Client: What chemical problem does this site on the bacterial toxin RelE pose for an antibody?

Consultant: It mixes an exposed strand edge and hydrophobic side chains with helices bearing both acidic and basic residues. A binder has to satisfy backbone hydrogen-bonding groups, cover nonpolar surface and accommodate opposite charges lying close together.

Client: The target sequence is: MYRIVLSKEASKYYRKADKATQKRLDNALDRLSSNPFDTQHYDIKRLHEPLKGLWRFRVGKLRVIYRVEKKVMQVQIVTICSRGEAY

The starting antibody Fv is: VH: QVQLVESGGGVVQPGRSLRLSCAASGFTVSDYSIHWVRQAPGKGLEWVAVMGSGGSGKDYVDSVKGRFTISRDNSKNTLYLQMNRLRAEDTAVYYCARIPPFIITEDGEVLPRKKGVWGQGTTVTVSS VL: DIQMTQSPSSLSASVGDRVTITCRASQGISNYLGWYQQKPGKAPKRLIYAASYLESGVPSRFSGSGSGTEFTLTISSVQPEDFVTYYCLQIYGSSFTFGGGTKVEIK

Predicted starting complex, target first:
């Protein structure tokens, strides 16, 4: 399983979210912990320039942008945003 | 009220198979990582296996790899541990458990997470 | 796999004593450690998560410290209900590992 680390911006988003959104994020983060590369079962994509090296997990209107450090089994959550927001 | 209940334990001969069940109530089993933990008579706890949230991310302790298989039936909200080629050293009480992960921020703060849940265990005895 | 060496395997104490239990990891695990209590015939119960965070409903006499490879569970003033067995658990690796356990016995 991968360890989840939130950026400052992502943790602020999480704390401001209502309870329903926090539960949805909790489930999303647990799925990334289990398999951050599961493009077959989830709306997960690898991003390209200018965001090369990052991934996006879309859950409803939410987008979770993250990086995976395989050598240390870590998923670093860079940002969480709603549909239409810039990174 | 959240609950896990194990079943399917028994007395079997070495080389035989058993399937353990872990029935969840009060929560959806696929939303969480669920673990199997065992405890041999008079011994400490040993982690055995995990099935990750969403049905992916399975892992096993080395001593059971290739012999034990974890699976889930979402329609029954139930996790299974298929134990093949059982050995005397597999004799234990088997618990299923929700062992919640925690999230750390970049500055080292830990965010509160869901509570853990343990079943009361089911006993497997492997003897000739 | 990450090995967890827990010490002591048993100890004797009187009510009111300060009790210290340690776990050492075979590699750095940051703060990915929990402390569990197990009463005879019962499933384990988590007391401490992330090395030092007290689980809700757990008495404040329990505290945890450490990071990296060395971790300590402290009971500041042992109560009659605390004479049971304690385990550490690392959740850093892809597989988890319990310490060998510490039985706290009444003197």
């Amino acid at each position: 399983m991968y360890r989840i680390v939130l950026s400052k911006e992502a943790s602020k988003y999480y704390r401001k979210a209502d309870k329903a959104t926090q539960k949805r994020l909790d489930n999303a983060l647990d799925r990334l912990s289990s398999n951050p590369f599961d493009t077959q079962h989830y709306d997960i994509k690898r991003l390209h320039e200018p965001l090369k090296g990052l991934w996006r997990f879309r859950v409803g209107k939410l987008r979770v942008i993250y990086r995976v450090e395989k050598k240390v089994m870590q998923v670093q959550i860079v940002t969480i945003c709603s549909r239409g927001e810039a990174y | 009220q959240v609950q896990l209940v194990e079943s399917g334990g028994g007395v079997v001969q070495p080389g035989r198979s058993l399937r353990l069940s872990c029935a969840a109530s009060g929560f959806t089993v696929s939303d969480y990582s669920i673990h199997w933990v065992r405890q041999a008579p008079g011994k400490g706890l040993e982690w055995v296996a995990v099935m990750g949230s969403g049905g992916s991310g399975k892992d096993y302790v080395d001593s059971v790899k290739g012999r034990f298989t974890i699976s889930r039936d979402n329609s029954k909200n139930t996790l299974y541990l298929q134990m093949n080629r059982l050995r005397a050293e597999d004799t234990a009480v088997y618990y299923c458990a929700r062992i919640p992960p925690f999230i750390i921020t970049e500055d080292g703060e830990v965010l509160p997470r869901k509570k853990g849940v343990w079943g009361q265990g089911t006993t497997v005895t492997v003897s000739s | 796999d990450i090995q967890m060496t827990q010490s002591p395997s048993s100890l004797s104490a009187s009510v009111g004593d300060r009790v210290t239990i340690t776990c050492r990891a075979s590699q750095g695990i940051s703060n990915y450690l929990g402390w569990y209590q197990q009463k005879p015939g019962k499933a384990p119960k988590r007391l401490i998560y992330a090395a030092s965070y007290l689980e809700s409903g757990v008495p404040s006499r329990f505290s945890g410290s450490g990071s990296g490879t060395e971790f300590t569970l402290t009971i500041s003033s042992v109560q009659p209900e605390d004479f049971v067995t304690y385990y550490c658990l690392q959740i850093y690796g892809s597989s988890f590992t319990f310490g060998g356990g510490t039985k706290v016995e009444i003197k």

Consultant: Numbering is sequential along each chain. H: and L: mark the antibody's heavy and light chains, and unprefixed residues belong to the target. Each variant is compared with the parent, the best design so far. All structures and changes in binding are computed predictions, with no measurement to confirm them.

Client: What does H:S53F do in CDR-H2?

Consultant: It is disfavored by the calculation. H:Ser53 rests against the helix residues Asp30 and Arg31, with a backbone hydrogen bond to Ser34. Phenylalanine keeps that bond and the Arg31 contact, but trades Asp30 for Tyr42. A large nonpolar ring probably fits this polar spot poorly.

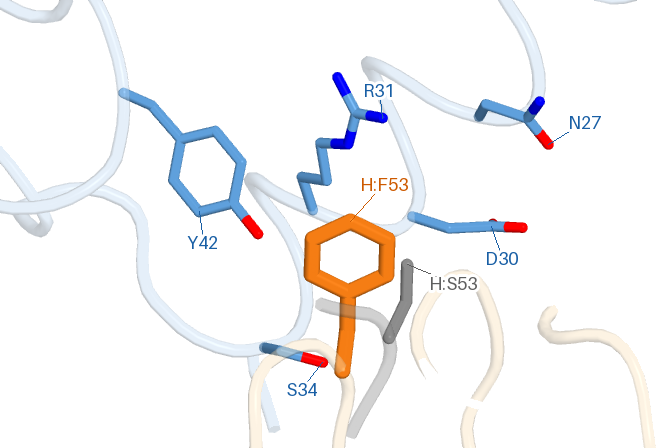
H:S53F is shown near Asp30, Arg31, Ser34 and Tyr42, with the old side chain gray, the new one orange and target residues blue. Dashes in these pictures mark polar contacts in a single prediction; a bond that most other predictions lack is treated as absent in the text.

Client: And L:Y32N, in CDR-L1?

Consultant: Predicted affinity is much lower. L:Tyr32 lies against Arg3 on the target strand, whereas asparagine hardly reaches it. L:Tyr92 also loses its hydrogen bonds to Arg3, and new contacts elsewhere, with Met1 and Asp30, do not compensate. The ring may hold Arg3 in position for its other partner.

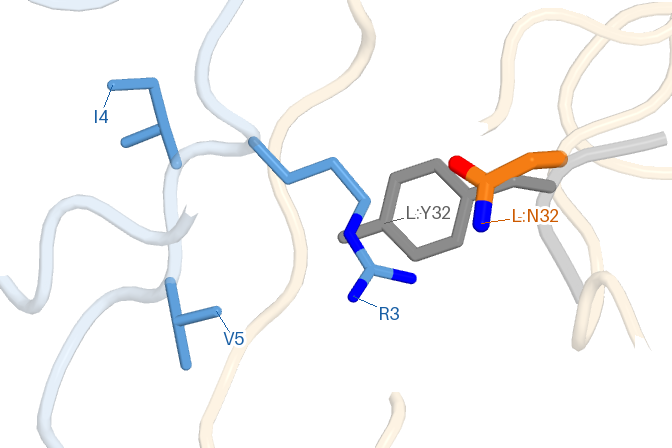
L:Y32N is shown with Arg3, Ile4 and Val5.

Client: How does H:L111G fare in CDR-H3?

Consultant: The calculation strongly disfavors it. H:Leu111 packs against Tyr14 on a target helix, and with glycine no reliable bound arrangement emerges. Removing the side chain plausibly uncovers hydrophobic surface and loosens the loop.

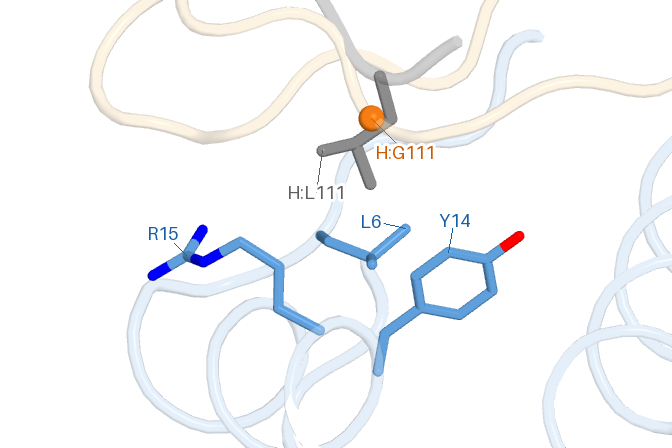
H:L111G is shown with Leu6, Tyr14 and Arg15.

Client: What about H:S53R?

Consultant: Predicted affinity falls sharply. The model cannot place this variant with confidence, so there are no new contacts to set against serine's. Arginine might crowd the helix or repel Arg31. Taken with phenylalanine, it suggests that this position has little room.

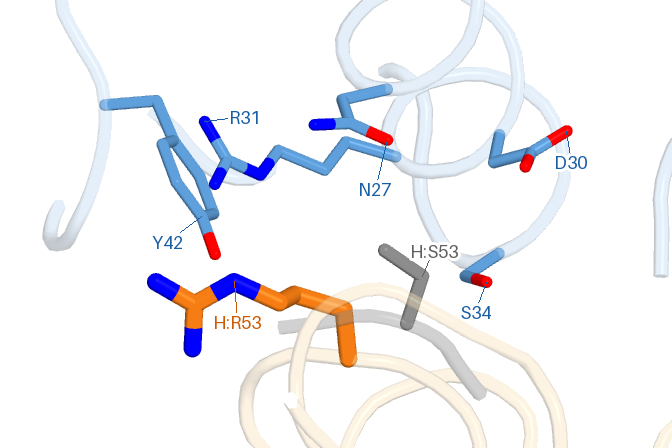
H:S53R, laid onto the parent's pose, is shown with Asp30, Arg31 and Ser34.

Client: What happens with H:L111I?

Consultant: This is favored by the calculation and becomes the parent. Isoleucine contacts Tyr14 just as leucine does, so the contacts alone do not explain the gain. Branching nearer the backbone may improve the fit or steady the loop.

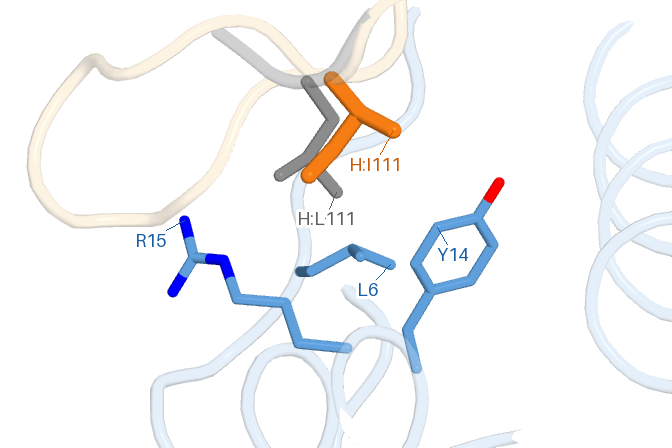
H:L111I is shown with Leu6, Tyr14 and Arg15.

Client: What does H:D31N do in CDR-H1?

Consultant: Predicted affinity is essentially unchanged, and the parent stays. H:Asp31 touches Asn27 and forms a salt bridge with Arg31, while asparagine keeps only the Asn27 contact. The bridge apparently contributes little, as is common where water competes for the charges.

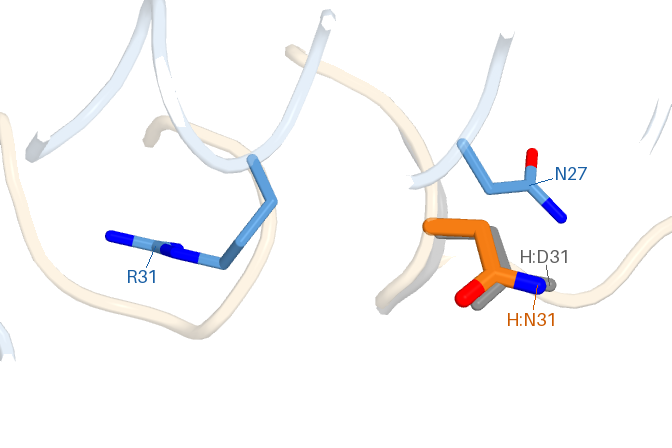
H:D31N is shown with Asn27 and Arg31.

Client: And H:R113V, in CDR-H3?

Consultant: It is heavily disfavored by the calculation. H:Arg113 lies along Asp26 and makes salt bridges with Asp26 and Asp30, a helical turn apart. Valine, short and uncharged, has no lasting contact with the target. H:Ile104 also loses its backbone bond to Ile4, and H:Lys114 sits near the like-charged Lys23. The arginine seems to anchor the loop.

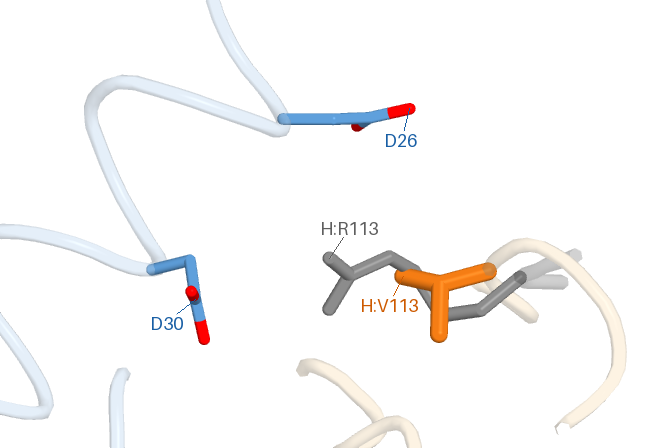
H:R113V is shown with Asp26 and Asp30.

Client: How does L:Y92R fare in CDR-L3?

Consultant: Predicted affinity drops a long way. L:Tyr92 packs against Arg3 and hydrogen-bonds to it through both backbone and side chain. Arginine retains the packing and backbone bond, but replaces the side-chain bond with a positive charge beside Arg3. Repulsion is the likely cost, and heavy-chain contacts with Asn27 and Asp30 slip too.

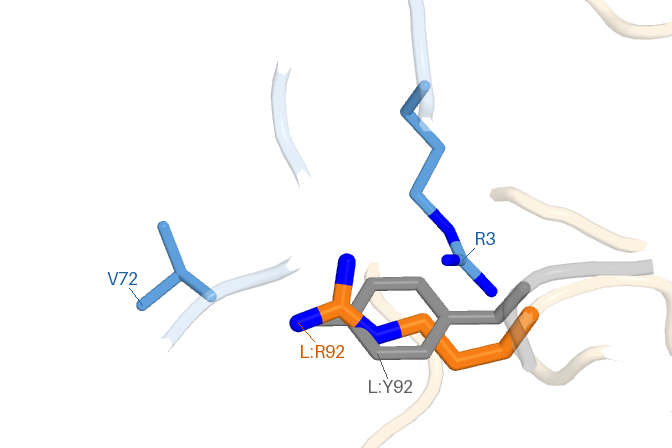
L:Y92R is shown with Arg3 and Val72.

Client: What about L:Y92G?

Consultant: The calculation disfavors it. Only the backbone hydrogen bond to Arg3 survives, without tyrosine's packing or side-chain bond. The side chain therefore appears to contribute, although having none costs less than having a positive one.

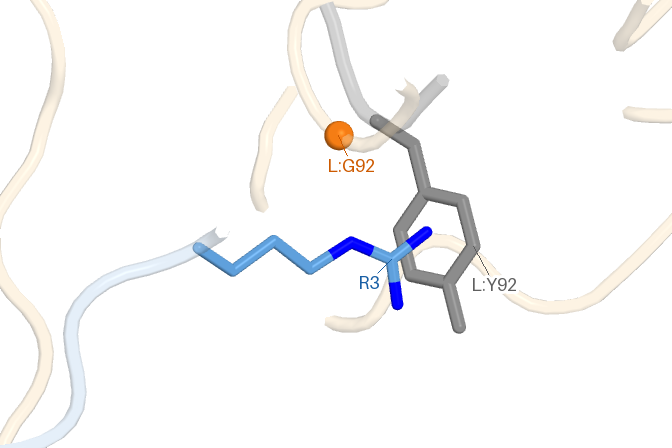
L:Y92G is shown with Arg3.

Client: What does L:Y32E give?

Consultant: It gives lower predicted affinity. Glutamate touches Arg3, as tyrosine does, and adds a salt bridge, while H:Asp31 gains a hydrogen bond to Asn27. But L:Tyr92 again loses its hydrogen bonds to Arg3. Opposite charge may explain why glutamate fares less badly than asparagine, yet neither appears to position Arg3 as the ring does.

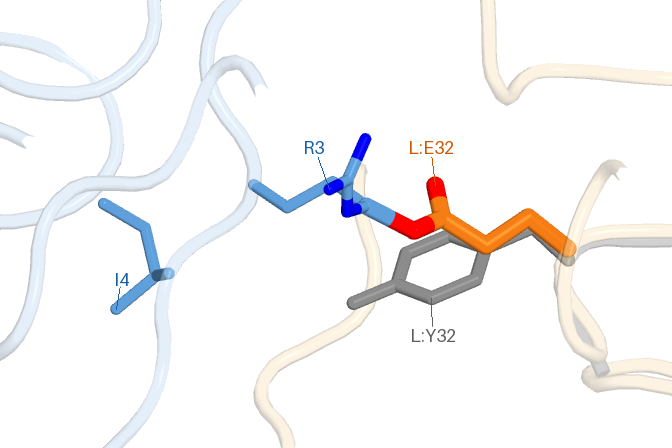
L:Y32E is shown with Arg3 and Ile4.

Client: And H:R113K?

Consultant: This is disfavored by the calculation, though less than valine. Lysine keeps the Asp30 salt bridge and still lies along Asp26, but hydrogen-bonds to that residue's backbone instead of pairing with its charge. H:Asp31 also loses touch with Asn27. Arginine's broad guanidinium group seems better at spanning the aspartates.

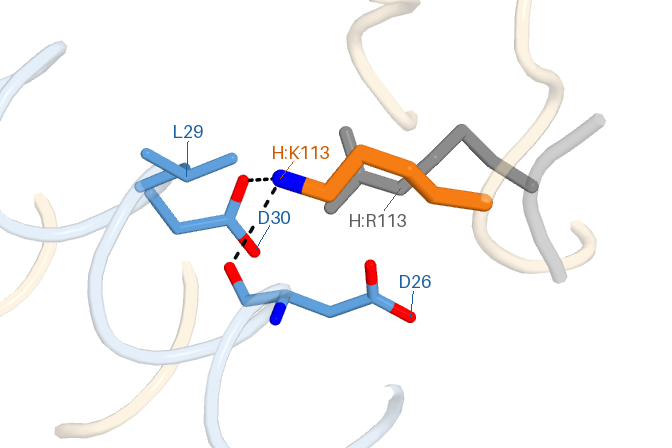
H:R113K is shown with Asp26, Leu29 and Asp30.

Client: How about L:Y92S?

Consultant: Predicted affinity is lower. Serine reproduces tyrosine's backbone and side-chain hydrogen bonds to Arg3 but not its packing, and H:Lys114 comes close to Lys23. Together with glycine, this suggests that a hydroxyl cannot stand in for the ring.

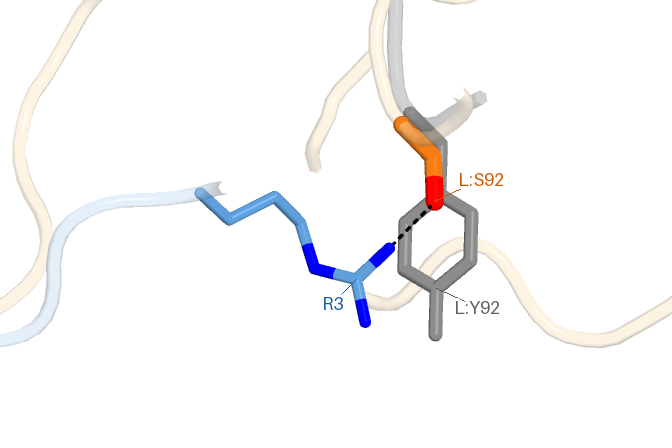
L:Y92S is shown with Arg3.

Client: What happens with H:I103F, in CDR-H3?

Consultant: Predicted affinity is higher, and this variant becomes the parent. H:Ile103 sits against Ile4, Leu6 and Leu29, a hydrophobic patch where strand meets helix. Phenylalanine keeps these and extends to Asp26. In addition, H:Ile104 now touches Val5 and H:Ile111 touches Leu6. The larger ring probably fills the space better and seats the loop more closely.

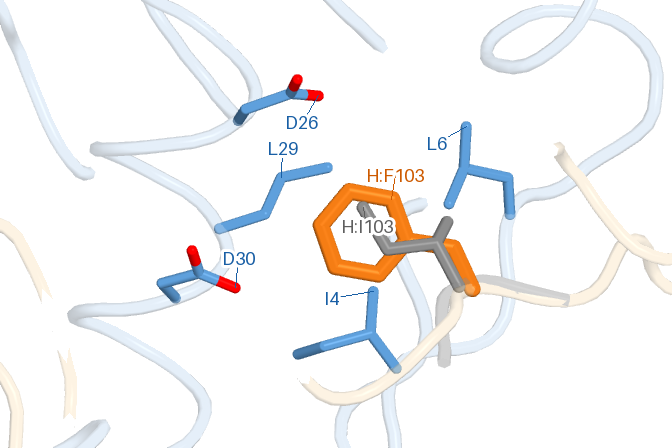
H:I103F is shown with Ile4, Leu6, Asp26 and Leu29.

Client: And L:Y92W?

Consultant: The calculation has no real preference, so tyrosine stays. Tryptophan keeps the packing and backbone bond with Arg3 while giving up the side-chain hydrogen bond. Serine keeps that bond without the packing and fares worse, so an aromatic face against the arginine seems to matter more.

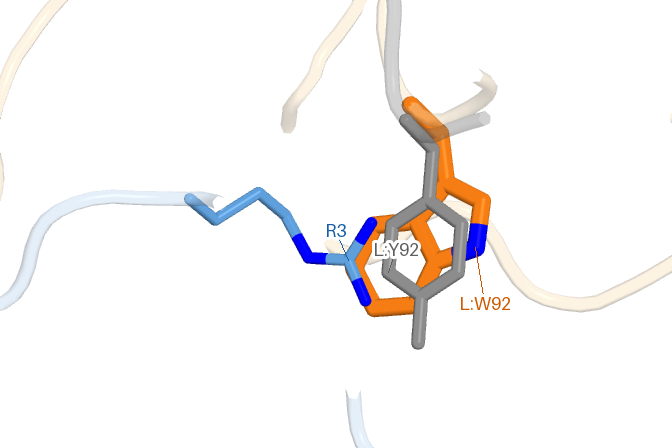
L:Y92W is shown with Arg3.

Client: What does H:P101R do in CDR-H3?

Consultant: It is favored by the calculation and is carried forward into the parent. H:Pro101 only grazes Asp30. Arginine hydrogen-bonds to the backbone of Met1 and Tyr2 and rests against Arg3, while L:Ser94 gains a bond to the Met1 backbone. Securing the target's N-terminus probably explains the gain. Unlike the arginine at light-chain position 92, this one finds backbone partners for its charged end, which may make the nearby Arg3 tolerable.

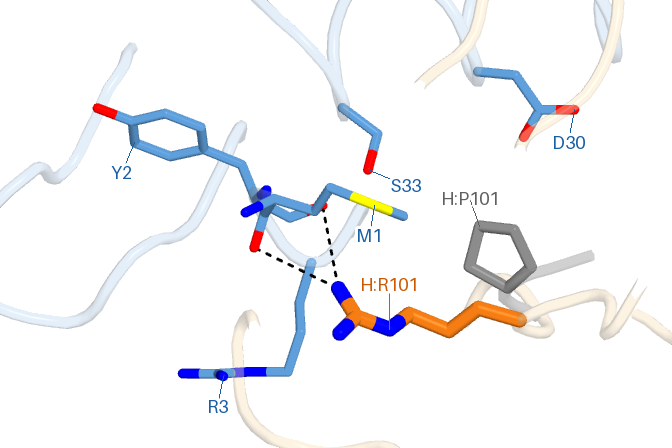
H:P101R is shown with Met1, Tyr2, Arg3 and Asp30.

Client: What about H:I104Q, in the same loop?

Consultant: Predicted affinity stays about level, and isoleucine is retained. H:Ile104 pairs backbone to backbone with Ile4 and Leu6, and its side chain touches Val5. Glutamine preserves the pairing but loses Val5. H:Glu106 also loses a bond to the Lys8 backbone, and H:Lys114 approaches Lys23. This position seems to work mainly through its backbone.

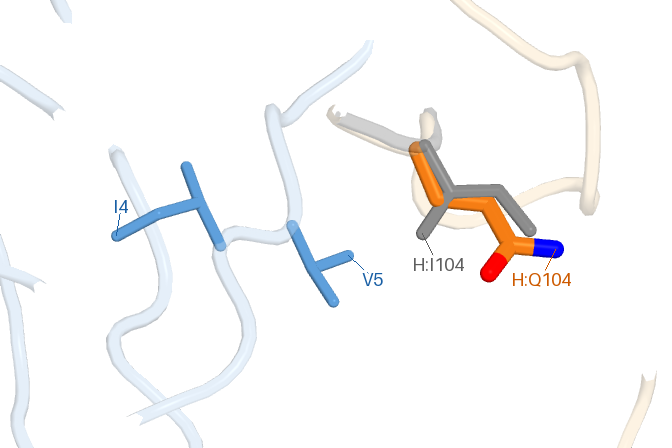
H:I104Q is shown with Ile4 and Val5.

Client: How does L:Y92W fare now that the parent carries H:Arg101?

Consultant: It is again neither favored nor disfavored, and is not adopted. Tryptophan still packs against Arg3 and keeps the backbone bond, without tyrosine's side-chain bond. Elsewhere, Arg31 exchanges its salt bridge with H:Asp31 for a hydrogen bond with H:Ser53, which fits the view that this bridge is dispensable.

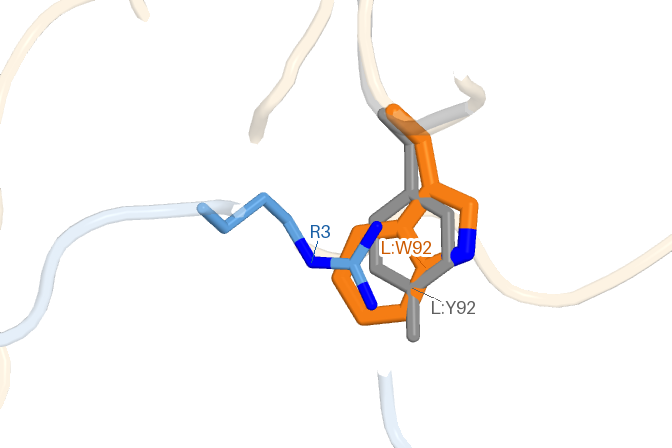
L:Y92W is shown with Arg3.

Client: And H:F103I?

Consultant: Restoring isoleucine lowers predicted affinity. Phenylalanine covers Ile4, Leu6, Asp26 and Leu29, whereas isoleucine here reaches only Leu6. A new bond from H:Arg113 to the Asp26 backbone does not make up the loss. The larger ring is thus preferred with or without H:Arg101, presumably because it fills the patch.

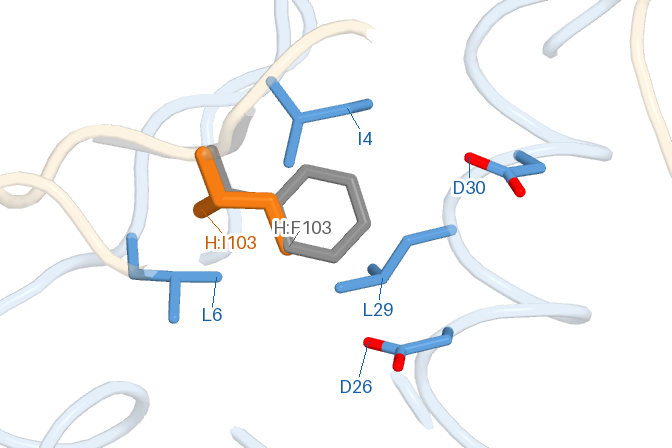
H:F103I is shown with Ile4, Leu6, Asp26 and Leu29.

Client: Which design comes out best overall?

Consultant: The one carrying H:L111I, H:I103F and H:P101R, all in CDR-H3. Its predicted affinity is much higher than that of the starting design, and its interface is modelled with confidence.

Its sequences are: VH: QVQLVESGGGVVQPGRSLRLSCAASGFTVSDYSIHWVRQAPGKGLEWVAVMGSGGSGKDYVDSVKGRFTISRDNSKNTLYLQMNRLRAEDTAVYYCARIPRFFITEDGEVIPRKKGVWGQGTTVTVSS VL: DIQMTQSPSSLSASVGDRVTITCRASQGISNYLGWYQQKPGKAPKRLIYAASYLESGVPSRFSGSGSGTEFTLTISSVQPEDFVTYYCLQIYGSSFTFGGGTKVEIK

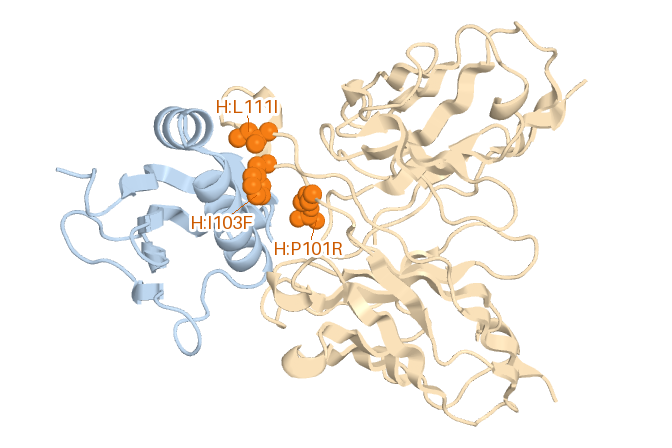
The whole final complex is shown with the target pale blue, the binder pale orange and the side chains that differ from the start as orange spheres.

Client: So what does this target want from a binder?

Consultant: The predictions favor a CDR-H3 that pairs with the target strand through the backbones of H:Ile104 and H:Glu106, with hydrophobic side chains alongside. H:Phe103 suits the patch of Ile4, Leu6 and Leu29, and H:Ile111 suits Leu6 and Tyr14. They also favor arginine where it has well-placed partners: H:Arg113 across Asp26 and Asp30, and H:Arg101 at the N-terminal backbone. Around Arg3 they favor aromatic rings, with tyrosine at light-chain position 32 and tyrosine or tryptophan at 92.

The calculation tolerates asparagine in place of H:Asp31 and glutamine in place of H:Ile104. It disfavors bulk in place of H:Ser53, removal of the H:Ile111 side chain, and shorter substitutes for H:Arg113. It also disfavors giving up either light-chain ring, even for a salt bridge or hydrogen bond, and putting a positive charge at light-chain position 92, directly beside Arg3.